Student: The site I'm looking at mixes exposed aromatic rings with charges of both signs. A binder has to cover the greasy surface without stranding a charge or leaving a polar group unpaired. The target is a polymerase beta nucleotidyltransferase domain-containing protein from Bacteroidales, possibly just one domain of it.

Target: MDKEQAIKLAQRYKAVVAERLPLKALYLYGSYSKGNHTEDSDIDIAVVVERMSDNYFEDTPLLWKLKRKVSNLIEPVLLTEDTNNPLYADILKTGILI

Starting antibody, heavy then light variable domain: VH: EVQLLESGGGLVQPGGSLRLSCAASGFTKIPPLDSWVRQAPGKGLEWVSAIYGITGLTYYADSVKGRFTISRDNSKNTLYLQMNSLRAEDTAVYYCAKVDNDAYFLAFWGQGTLVTVSS VL: DIVMTQSPDSLAVSLGERATINCKSSQSLDVYGDGEALLAWYQQKPGQPPKLLIYWVSDLYSGVPDRFSGSGSGTDFTLTISSLQAEDVAVYYCQQQLRGSITFGQGTKVEIK

Backbone model:
Amino acid sequence: MDKEQAIKLAQRYKAVVAERLPLKALYLYGSYSKGNHTEDSDIDIAVVVERMSDNYFEDTPLLWKLKRKVSNLIEPVLLTEDTNNPLYADILKTGILI
Amino acid sequence: EVQLLESGGGLVQPGGSLRLSCAASGFTKIPPLDSWVRQAPGKGLEWVSAIYGITGLTYYADSVKGRFTISRDNSKNTLYLQMNSLRAEDTAVYYCAKVDNDAYFLAFWGQGTLVTVSS
Amino acid sequence: DIVMTQSPDSLAVSLGERATINCKSSQSLDVYGDGEALLAWYQQKPGQPPKLLIYWVSDLYSGVPDRFSGSGSGTDFTLTISSLQAEDVAVYYCQQQLRGSITFGQGTKVEIK
């Protein structure tokens, strides 16, 4: 799967997630954003919310439930905007805003 | 084929410490959640701790908070449980269990390692 | 913590007959509003680790015979074995994973009558 196809899947996932969560931003990151992906690479998606709700533990499994409507290659992670978090900081540098 | 192998169990005195390991193989993706589940002899299943595979967030049962620490080394594909201040009620078989990405429930289980806390 | 209470504690069923195990949660598990909940069923045979049977209330895990089914909503959930086989003799556990904790029911032992 090429990068443009991964972006299209990320856009579909964003639409599905936005119906269920107070989504602030969604990024494609990992190998597809850095250009070193293979045909079997996972589609790493950061789902950014303003703050973790009291329902964080419900929201994380919901993301995994929802990816099945789009692609089994999607691997979501639920994040807030915390620049001290090394994963979020990397996403700001190399991720693709969807 | 996914395989999980626990190690590090044994006999320890109350107040002592042990570190359990769970070596994983056959996974093509990082499981979204790893867990330790224990079973005292002749008793039911009791969840101990979990760690999220990507974020590293950790959660503990009330019975072990402050005494046990779950951790994970992704470069070695190994899950750990550091157990401190052990008590007799911690005596159990400890299972490593991992979530299947598609089911999002604990689908992969090791054979367990026995921890006995006794004077 | 959400307490999971199973009934009965043990059950004796003739081969080929239906076995029914109930699980009740201390809080509603209906958080998604679509009939799905973070509720699973496990089978455990002596000397073996637990084996996932049912997830998301009613979804059959890969390799599990279709004589197993799950149902329920809210606080009340059921595992059904439509025609008990000899290999189904085991202890069965329900399990929830809402709010970052995982709790199991106390188990139900199923035996051949």
């Amino acid at each position: 799967m090429d990068k443009e196809q991964a972006i299209k899947l990320a856009q579909r996932y964003k639409a599905v997630v936005a119906e269920r969560l107070p989504l602030k931003a969604l990024y494609l990151y990992g190998s597809y954003s850095k250009g070193n992906h293979t045909e079997d690479s996972d589609i790493d998606i950061a789902v950014v919310v303003e703050r973790m709700s009291d329902n964080y533990f419900e929201d994380t499994p919901l993301l995994w439930k929802l990816k099945r409507k789009v692609s089994n290659l999607i691997e979501p992670v639920l994040l807030t905007e915390d620049t001290n978090n090394p994963l979020y900081a990397d996403i700001l540098k190399t991720g693709i805003l969807i | 084929e996914v395989q999980l192998l626990e190690s590090g169990g044994g006999l320890v005195q109350p107040g002592g410490s042990l570190r359990l390991s769970c070596a994983a193989s056959g996974f093509t993706k990082i499981p979204p959640l790893d867990s330790w589940v224990r079973q005292a002899p002749g008793k039911g299943l009791e969840w101990v701790s979990a760690i999220y595979g990507i974020t590293g967030l950790t959660y503990y049962a009330d019975s072990v908070k402050g005494r046990f620490t779950i951790s994970r080394d992704n470069s070695k594909n190994t899950l750990y449980l550091q157990m401190n201040s052990l008590r007799a009620e911690d005596t159990a078989v400890y299972y490593c269990a991992k979530v299947d990405n598609d089911a999002y429930f604990l689908a992969f289980w090791g054979q367990g390692t026995l921890v006995t806390v006794s004077s | 913590d959400i307490v999971m209470t199973q009934s009965p504690d043990s059950l004796a069923v003739s081969l080929g007959e239906r076995a029914t195990i109930n699980c009740k949660s201390s809080q509603s598990l209906d958080v998604y509003g679509d009939g799905e909940a973070l509720l699973a069923w496990y089978q455990q045979k002596p000397g073996q680790p637990p084996k996932l049977l049912i997830y998301w209330v009613s979804d059959l895990y890969s390799g599990v015979p279709d004589r197993f089914s799950g149902s329920g909503s809210g606080t009340d959930f059921t595992l059904t074995i439509s025609s008990l086989q000899a290999e189904d003799v085991a202890v069965y556990y329900c399990q929830q994973q809402l709010r970052g904790s995982i709790t199991f029911g106390q188990g139900t032992k199923v035996e051949i009558k």

Tutor: Number each chain sequentially from its first residue. On the target, Tyr56, Phe57, Pro61, Leu62 and Trp64 form the greasy part. Around them lie acidic Asp42, Glu58 and Glu75 and basic Arg20, Lys65 and Lys67. The heavy chain covers most of the aromatic patch, while the light chain sits over Glu58 and Lys65. All the structures here, and every effect on binding we discuss, come from a prediction model; none was measured in a laboratory.

Student: Start with heavy-chain Asn101, in CDR-H3. It lies against the target's Trp64 and hydrogen-bonds to Glu75. What does the change Asn101Asp do?

Tutor: Computed binding goes down, so the starting antibody remains the working design. Asp101 still touches Trp64, but its negative charge now sits close to that of Glu75. Repulsion there is the likely reason, even though heavy-chain Lys29 picks up a salt bridge with Glu75.

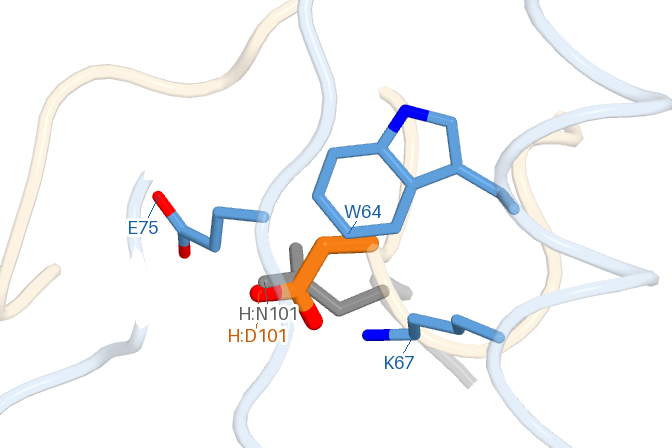
Heavy-chain Asn101Asp, old side chain gray and new one orange, with the target's Trp64, Lys67 and Glu75 in blue. The close-ups each come from a single predicted structure, whose polar contacts are dashed; the discussion ignores those that don't recur across predictions.

Student: Next is heavy-chain Tyr104, also in CDR-H3, which rests on the target's Pro61 and Trp64. The change is Tyr104Val.

Tutor: The prediction is roughly level, and the working design stays as it was. Val104 keeps both contacts. Perhaps a smaller greasy side chain is enough to hold this surface.

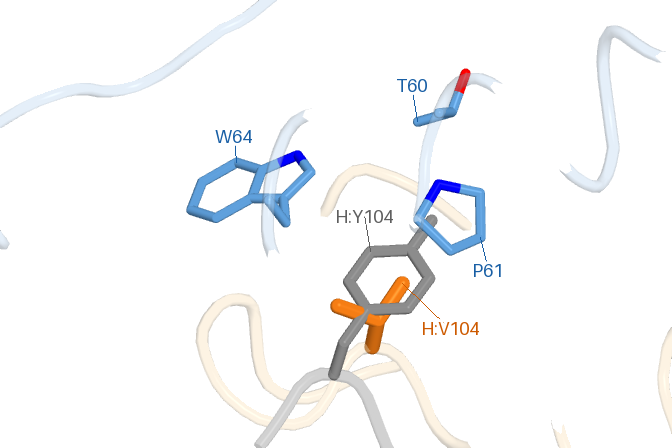
Heavy-chain Tyr104Val beside the target's Thr60, Pro61 and Trp64.

Student: In CDR-H2, heavy-chain Leu57 leans on the target's Tyr56. How does Leu57Phe fare?

Tutor: There is no clear shift in computed binding, and the change isn't kept. Phe57 reaches Met52 as well as Tyr56, while heavy-chain Lys29 loses its packing against Glu75. One greasy side chain has replaced another, which may be why so little moves.

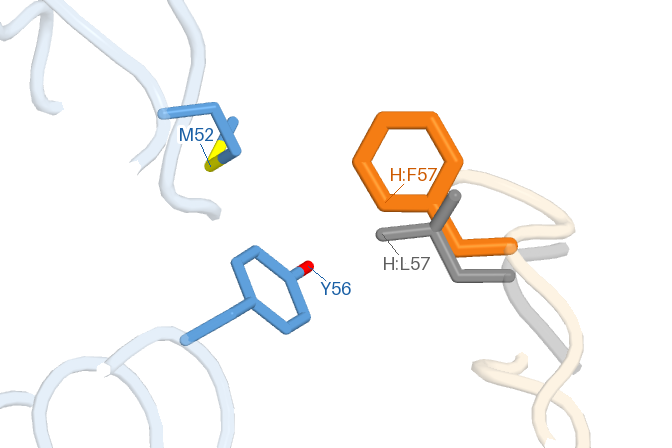
Heavy-chain Leu57Phe beside the target's Met52 and Tyr56.

Student: Heavy-chain Tyr52, in CDR-H2 too, covers the target's Tyr56, Phe57 and Thr60. This round's change is Tyr52Phe, which only removes a hydroxyl.

Tutor: The antibody is predicted to bind more tightly, and Phe52 enters the working design. It covers the same three residues. The old hydroxyl had no hydrogen bond to the target, so a likely reason is that a purely greasy ring suits this surface better. On the light chain, Ile102 now packs against Phe57, and Arg99 gives up a hydrogen bond to Asn55.

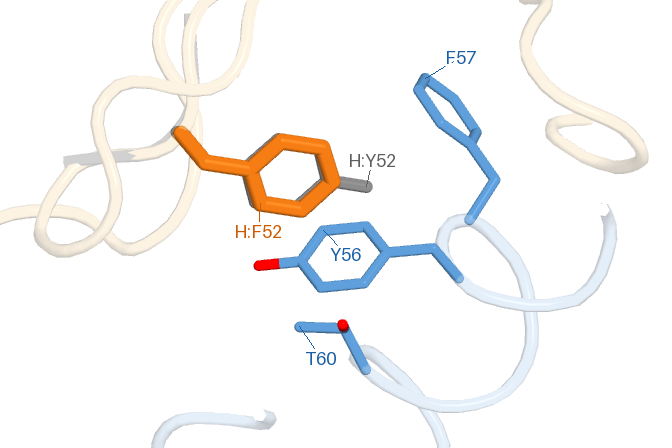
Heavy-chain Tyr52Phe beside the target's Tyr56, Phe57 and Thr60.

Student: Now two changes together, both in the heavy chain: Gly53Arg and Tyr104Phe. Gly53, in CDR-H2, has no steady contact with the target. Tyr104 now touches Thr60 as well as Pro61 and Trp64.

Tutor: A predicted gain, and both are carried forward. Arg53 forms a salt bridge with the target's Glu75, and Phe104 keeps all three of its contacts. Light-chain Tyr32 also gains hydrogen bonds to the target's Asp59. The new charge pair is a plausible contributor, but this round can't separate the two changes.

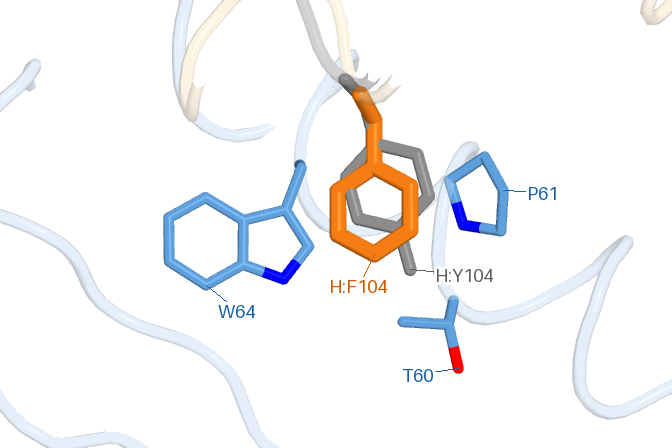
Heavy-chain Tyr104Phe beside the target's Thr60, Pro61 and Trp64.

Student: Three light-chain changes come next: Tyr55Thr, Asp59Ile and Leu98Val. Tyr55 and Asp59 sit loosely near the target's Arg68, and Leu98, in CDR-L3, packs on Glu58.

Tutor: This trio is predicted to bind more weakly, so the working design is unchanged. Thr55 and Ile59 have no steady contact, while Val98 still packs on Glu58. Light-chain Tyr32 loses its hydrogen bonds to the target's Asp59, and light-chain Glu36 loses a salt bridge with Arg20. Those losses fit the result, but they don't say which change is to blame.

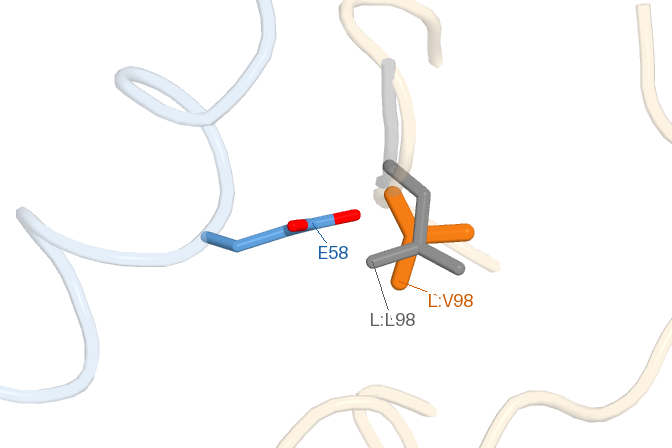
Light-chain Leu98Val beside the target's Glu58.

Student: That light-chain Glu36, in CDR-L1, forms salt bridges with the target's Arg20 and Lys65 in the working design. What about Glu36Asp?

Tutor: Computed binding barely changes, and Glu36 stays. Asp36 makes both salt bridges too. The negative charge probably matters more here than the length of the side chain.

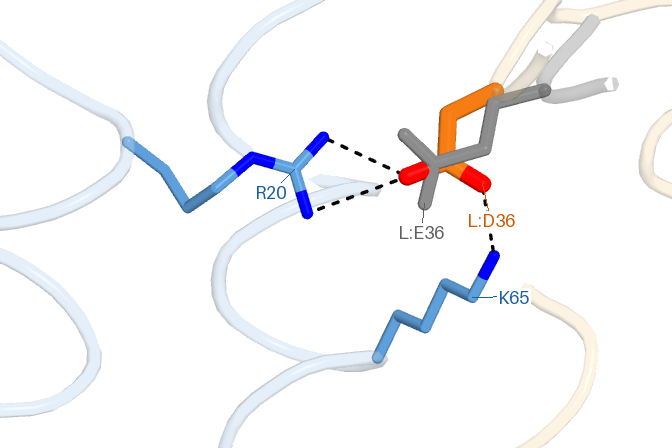
Light-chain Glu36Asp beside the target's Arg20 and Lys65.

Student: Back to the heavy chain, with Arg53Asn and Phe104Ile together. Arg53 pairs with the target's Glu75, and Phe104 covers Thr60, Pro61 and Trp64.

Tutor: The result is a predicted loss, and neither change is kept. Asn53 has no steady contact, and Ile104 holds Pro61 and Trp64 but not Thr60. Losing the charge pair with Glu75 may be part of the cause, though the smaller contact at 104 could be as well.

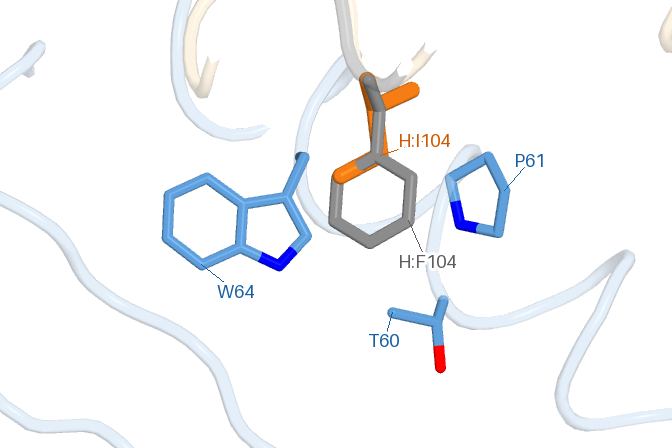
Heavy-chain Phe104Ile beside the target's Thr60, Pro61 and Trp64.

Student: This round pairs heavy-chain Arg53Tyr with light-chain Gly100Tyr. Arg53 again starts from its salt bridge with Glu75, and Gly100, in CDR-L3, sits loosely near the target's Phe57.

Tutor: Computed binding drops, so the working design stands. Tyr53 finds no steady contact. Tyr100 does better, packing on the target's Asp54 and hydrogen-bonding to its backbone. Those new contacts evidently don't make up for what is lost, and the missing Glu75 salt bridge is one candidate.

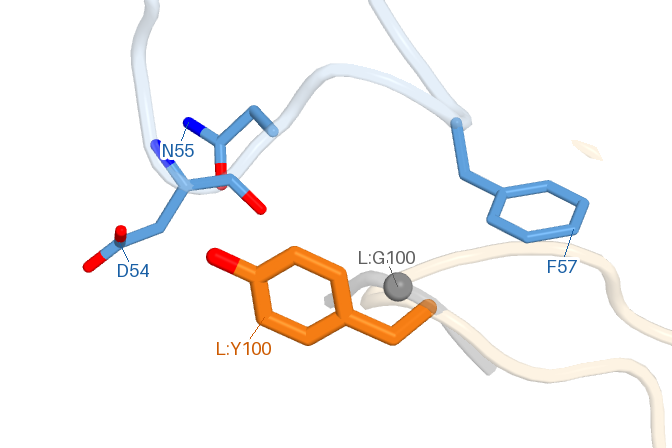
Light-chain Gly100Tyr beside the target's Asp54, Asn55 and Phe57.

Student: Heavy-chain position 57 again, this time Leu57Ile on its own. Leu57 still packs on the target's Tyr56.

Tutor: It makes no real difference to the prediction, and Leu57 stays. Ile57 packs on Tyr56 just as Leu57 does, as you might expect from two greasy side chains of equal size.

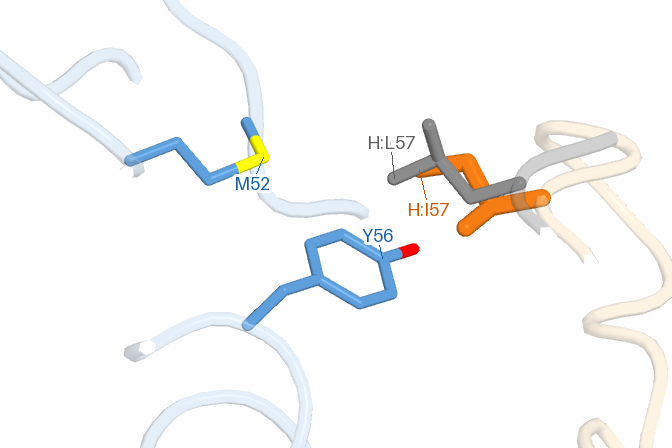
Heavy-chain Leu57Ile beside the target's Met52 and Tyr56.

Student: Two more in the heavy chain: Thr55Val and Phe104Tyr. Thr55, in CDR-H2, is only loosely near Tyr56, Val77, Leu78 and Leu79 of the target, and Phe104 covers Thr60, Pro61 and Trp64.

Tutor: The pair comes out about even, and the working design doesn't change. Val55 now packs on Tyr56, while Tyr104 keeps Pro61 and Trp64 but loses Thr60. Heavy-chain Leu33 and Trp47 gain contact with Phe57, as light-chain Tyr32 loses its hydrogen bonds to Asp59. Gains and losses may simply offset each other.

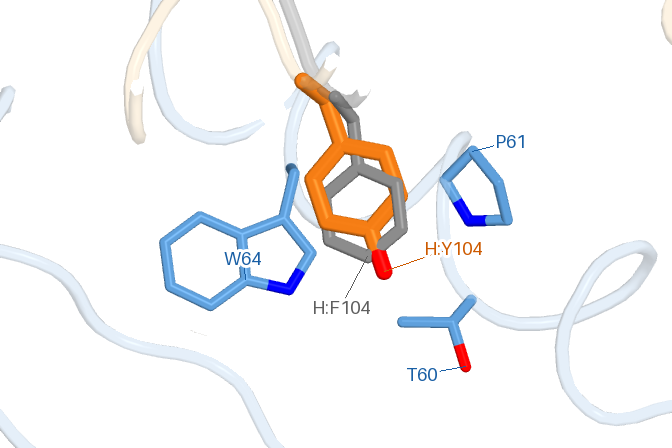
Heavy-chain Phe104Tyr beside the target's Thr60, Pro61 and Trp64.

Student: Now heavy-chain Phe52Tyr, which restores the original residue, together with light-chain Ser101Thr. Phe52 packs on the target's Tyr56, Phe57 and Thr60, and Ser101 is loosely near Phe57.

Tutor: The double change is predicted to bind more weakly, and Phe52 and Ser101 both stay. Tyr52 gains a hydrogen bond to the backbone of Pro76 but no longer packs on Phe57. Thr101 sits much as Ser101 did. Lost greasy contact at 52 is the likelier reason, and it agrees with the earlier round that tested this position alone.

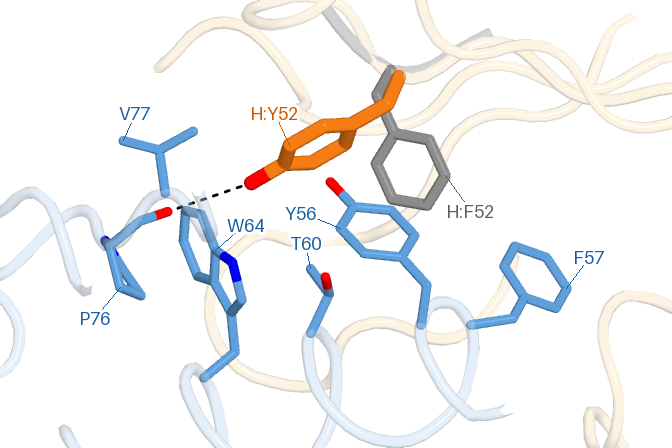
Heavy-chain Phe52Tyr beside the target's Tyr56, Phe57, Thr60, Trp64, Pro76 and Val77.

Student: Three changes at once: heavy-chain Leu57Ile, light-chain Asp34Asn and light-chain Leu98Ile. Leu57 packs on the target's Tyr56 and Leu98 on its Glu58, while Asp34, in CDR-L1, has no steady contact.

Tutor: Computed binding goes up, and all three join the working design. Yet the contacts hardly explain it. Ile57 and Ile98 pack where the leucines did, Asn34 comes only loosely near Arg20, and light-chain Tyr32 even loses a hydrogen bond to the backbone of Asp59. Since Leu57Ile alone made no difference, the gain seems to need at least one of the light-chain changes.

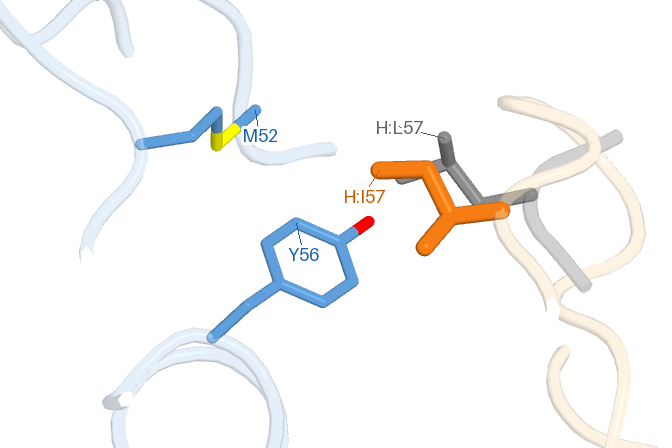
Heavy-chain Leu57Ile, one of three changes made together, beside the target's Met52 and Tyr56.

Student: Light-chain Arg99, in CDR-L3, uses its own backbone to hydrogen-bond with the target's Glu58. What follows from Arg99Tyr?

Tutor: The prediction holds steady, and Arg99 is retained. Tyr99 keeps the backbone hydrogen bond and also packs on Glu58. Because that bond doesn't come from the side chain, swapping the side chain may matter little.

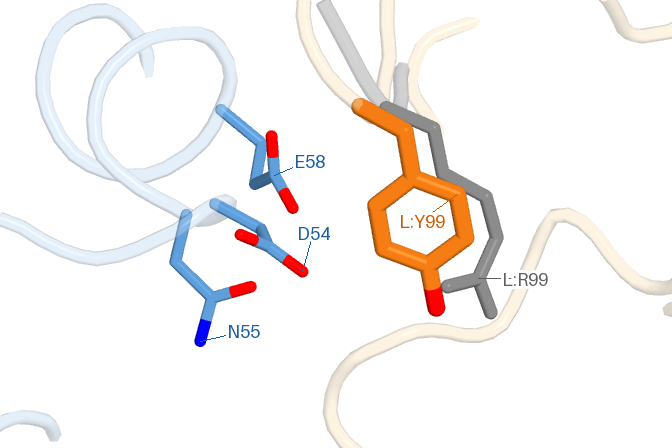
Light-chain Arg99Tyr beside the target's Asp54, Asn55 and Glu58.

Student: Light-chain Leu60, in CDR-L2, has no steady contact with the target. The change is Leu60Arg.

Tutor: Computed binding is about the same, and the working design keeps Leu60. Arg60 has no steady contact either, which probably explains the flat result, although light-chain Gln97 loses its packing on Phe57.

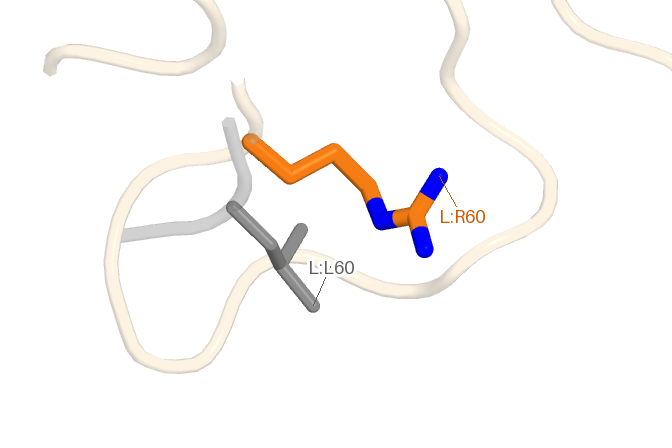
Light-chain Leu60Arg, with no target residue close enough to be drawn.

Student: Heavy-chain Arg53Trp and Phe104Tyr come as a pair. Arg53 is now only loosely near the target's Glu75, and Phe104 covers Thr60, Pro61 and Trp64.

Tutor: Another predicted loss, so neither is adopted. Trp53 has no steady contact, whereas Tyr104 keeps all three of its own. That makes the loss of positive charge near Glu75 the more likely cause, though the pair was never split.

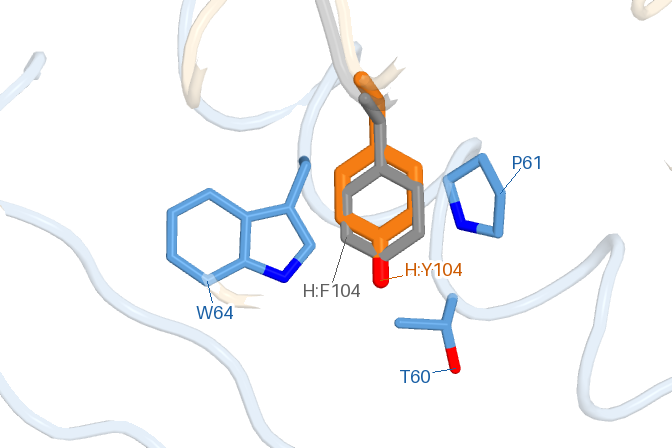
Heavy-chain Phe104Tyr beside the target's Thr60, Pro61 and Trp64.

Student: Which design is best overall, then?

Tutor: The one that took in Ile57, Asn34 and Ile98. It also carries heavy-chain Phe52, Arg53 and Phe104, and its computed binding is far better than the starting antibody's.

Best design, heavy then light variable domain: VH: EVQLLESGGGLVQPGGSLRLSCAASGFTKIPPLDSWVRQAPGKGLEWVSAIFRITGITYYADSVKGRFTISRDNSKNTLYLQMNSLRAEDTAVYYCAKVDNDAFFLAFWGQGTLVTVSS VL: DIVMTQSPDSLAVSLGERATINCKSSQSLDVYGNGEALLAWYQQKPGQPPKLLIYWVSDLYSGVPDRFSGSGSGTDFTLTISSLQAEDVAVYYCQQQIRGSITFGQGTKVEIK

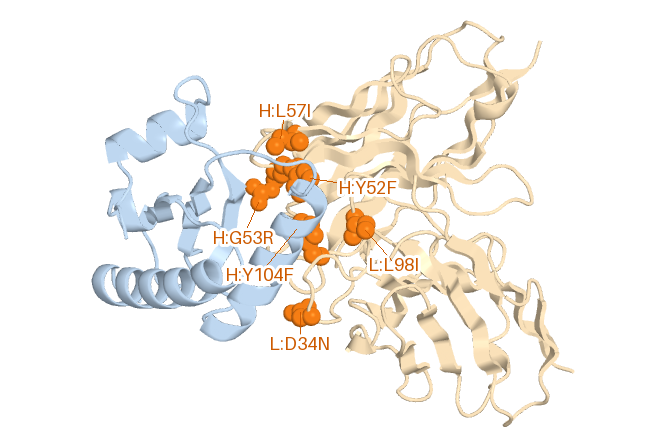
The whole final complex, target pale blue and binder pale orange, with the side chains that differ from the start as orange spheres.

Student: So what does this target want from a binder?

Tutor: The predictions favor a greasy heavy-chain center. Position 52 wants Phe rather than Tyr, over Tyr56, Phe57 and Thr60. Position 104 wants a greasy or aromatic side chain against Pro61 and Trp64; Phe is in the best design, but its own share was never isolated. Position 57 needs only something greasy on Tyr56, since Leu, Ile and Phe came out alike.

Charges should oppose their neighbors. Arg is favored at heavy-chain 53, near Glu75: Asn, Tyr and Trp there all came with losses, though always alongside another change. Keep Asn at heavy-chain 101, and avoid Asp so close to Glu75. On the light chain, position 36 wants an acid, Glu or Asp, for Arg20 and Lys65.

Elsewhere the advice is looser. Light-chain 99 works through its backbone, so its side chain looks open to change, and light-chain 60 lies off the interface. Asn34 and Ile98 belong to the best design, but which of them helps is unresolved. Above all, avoid trading a matched charge or a well-packed greasy contact for a new hydrogen bond and assuming the exchange is even.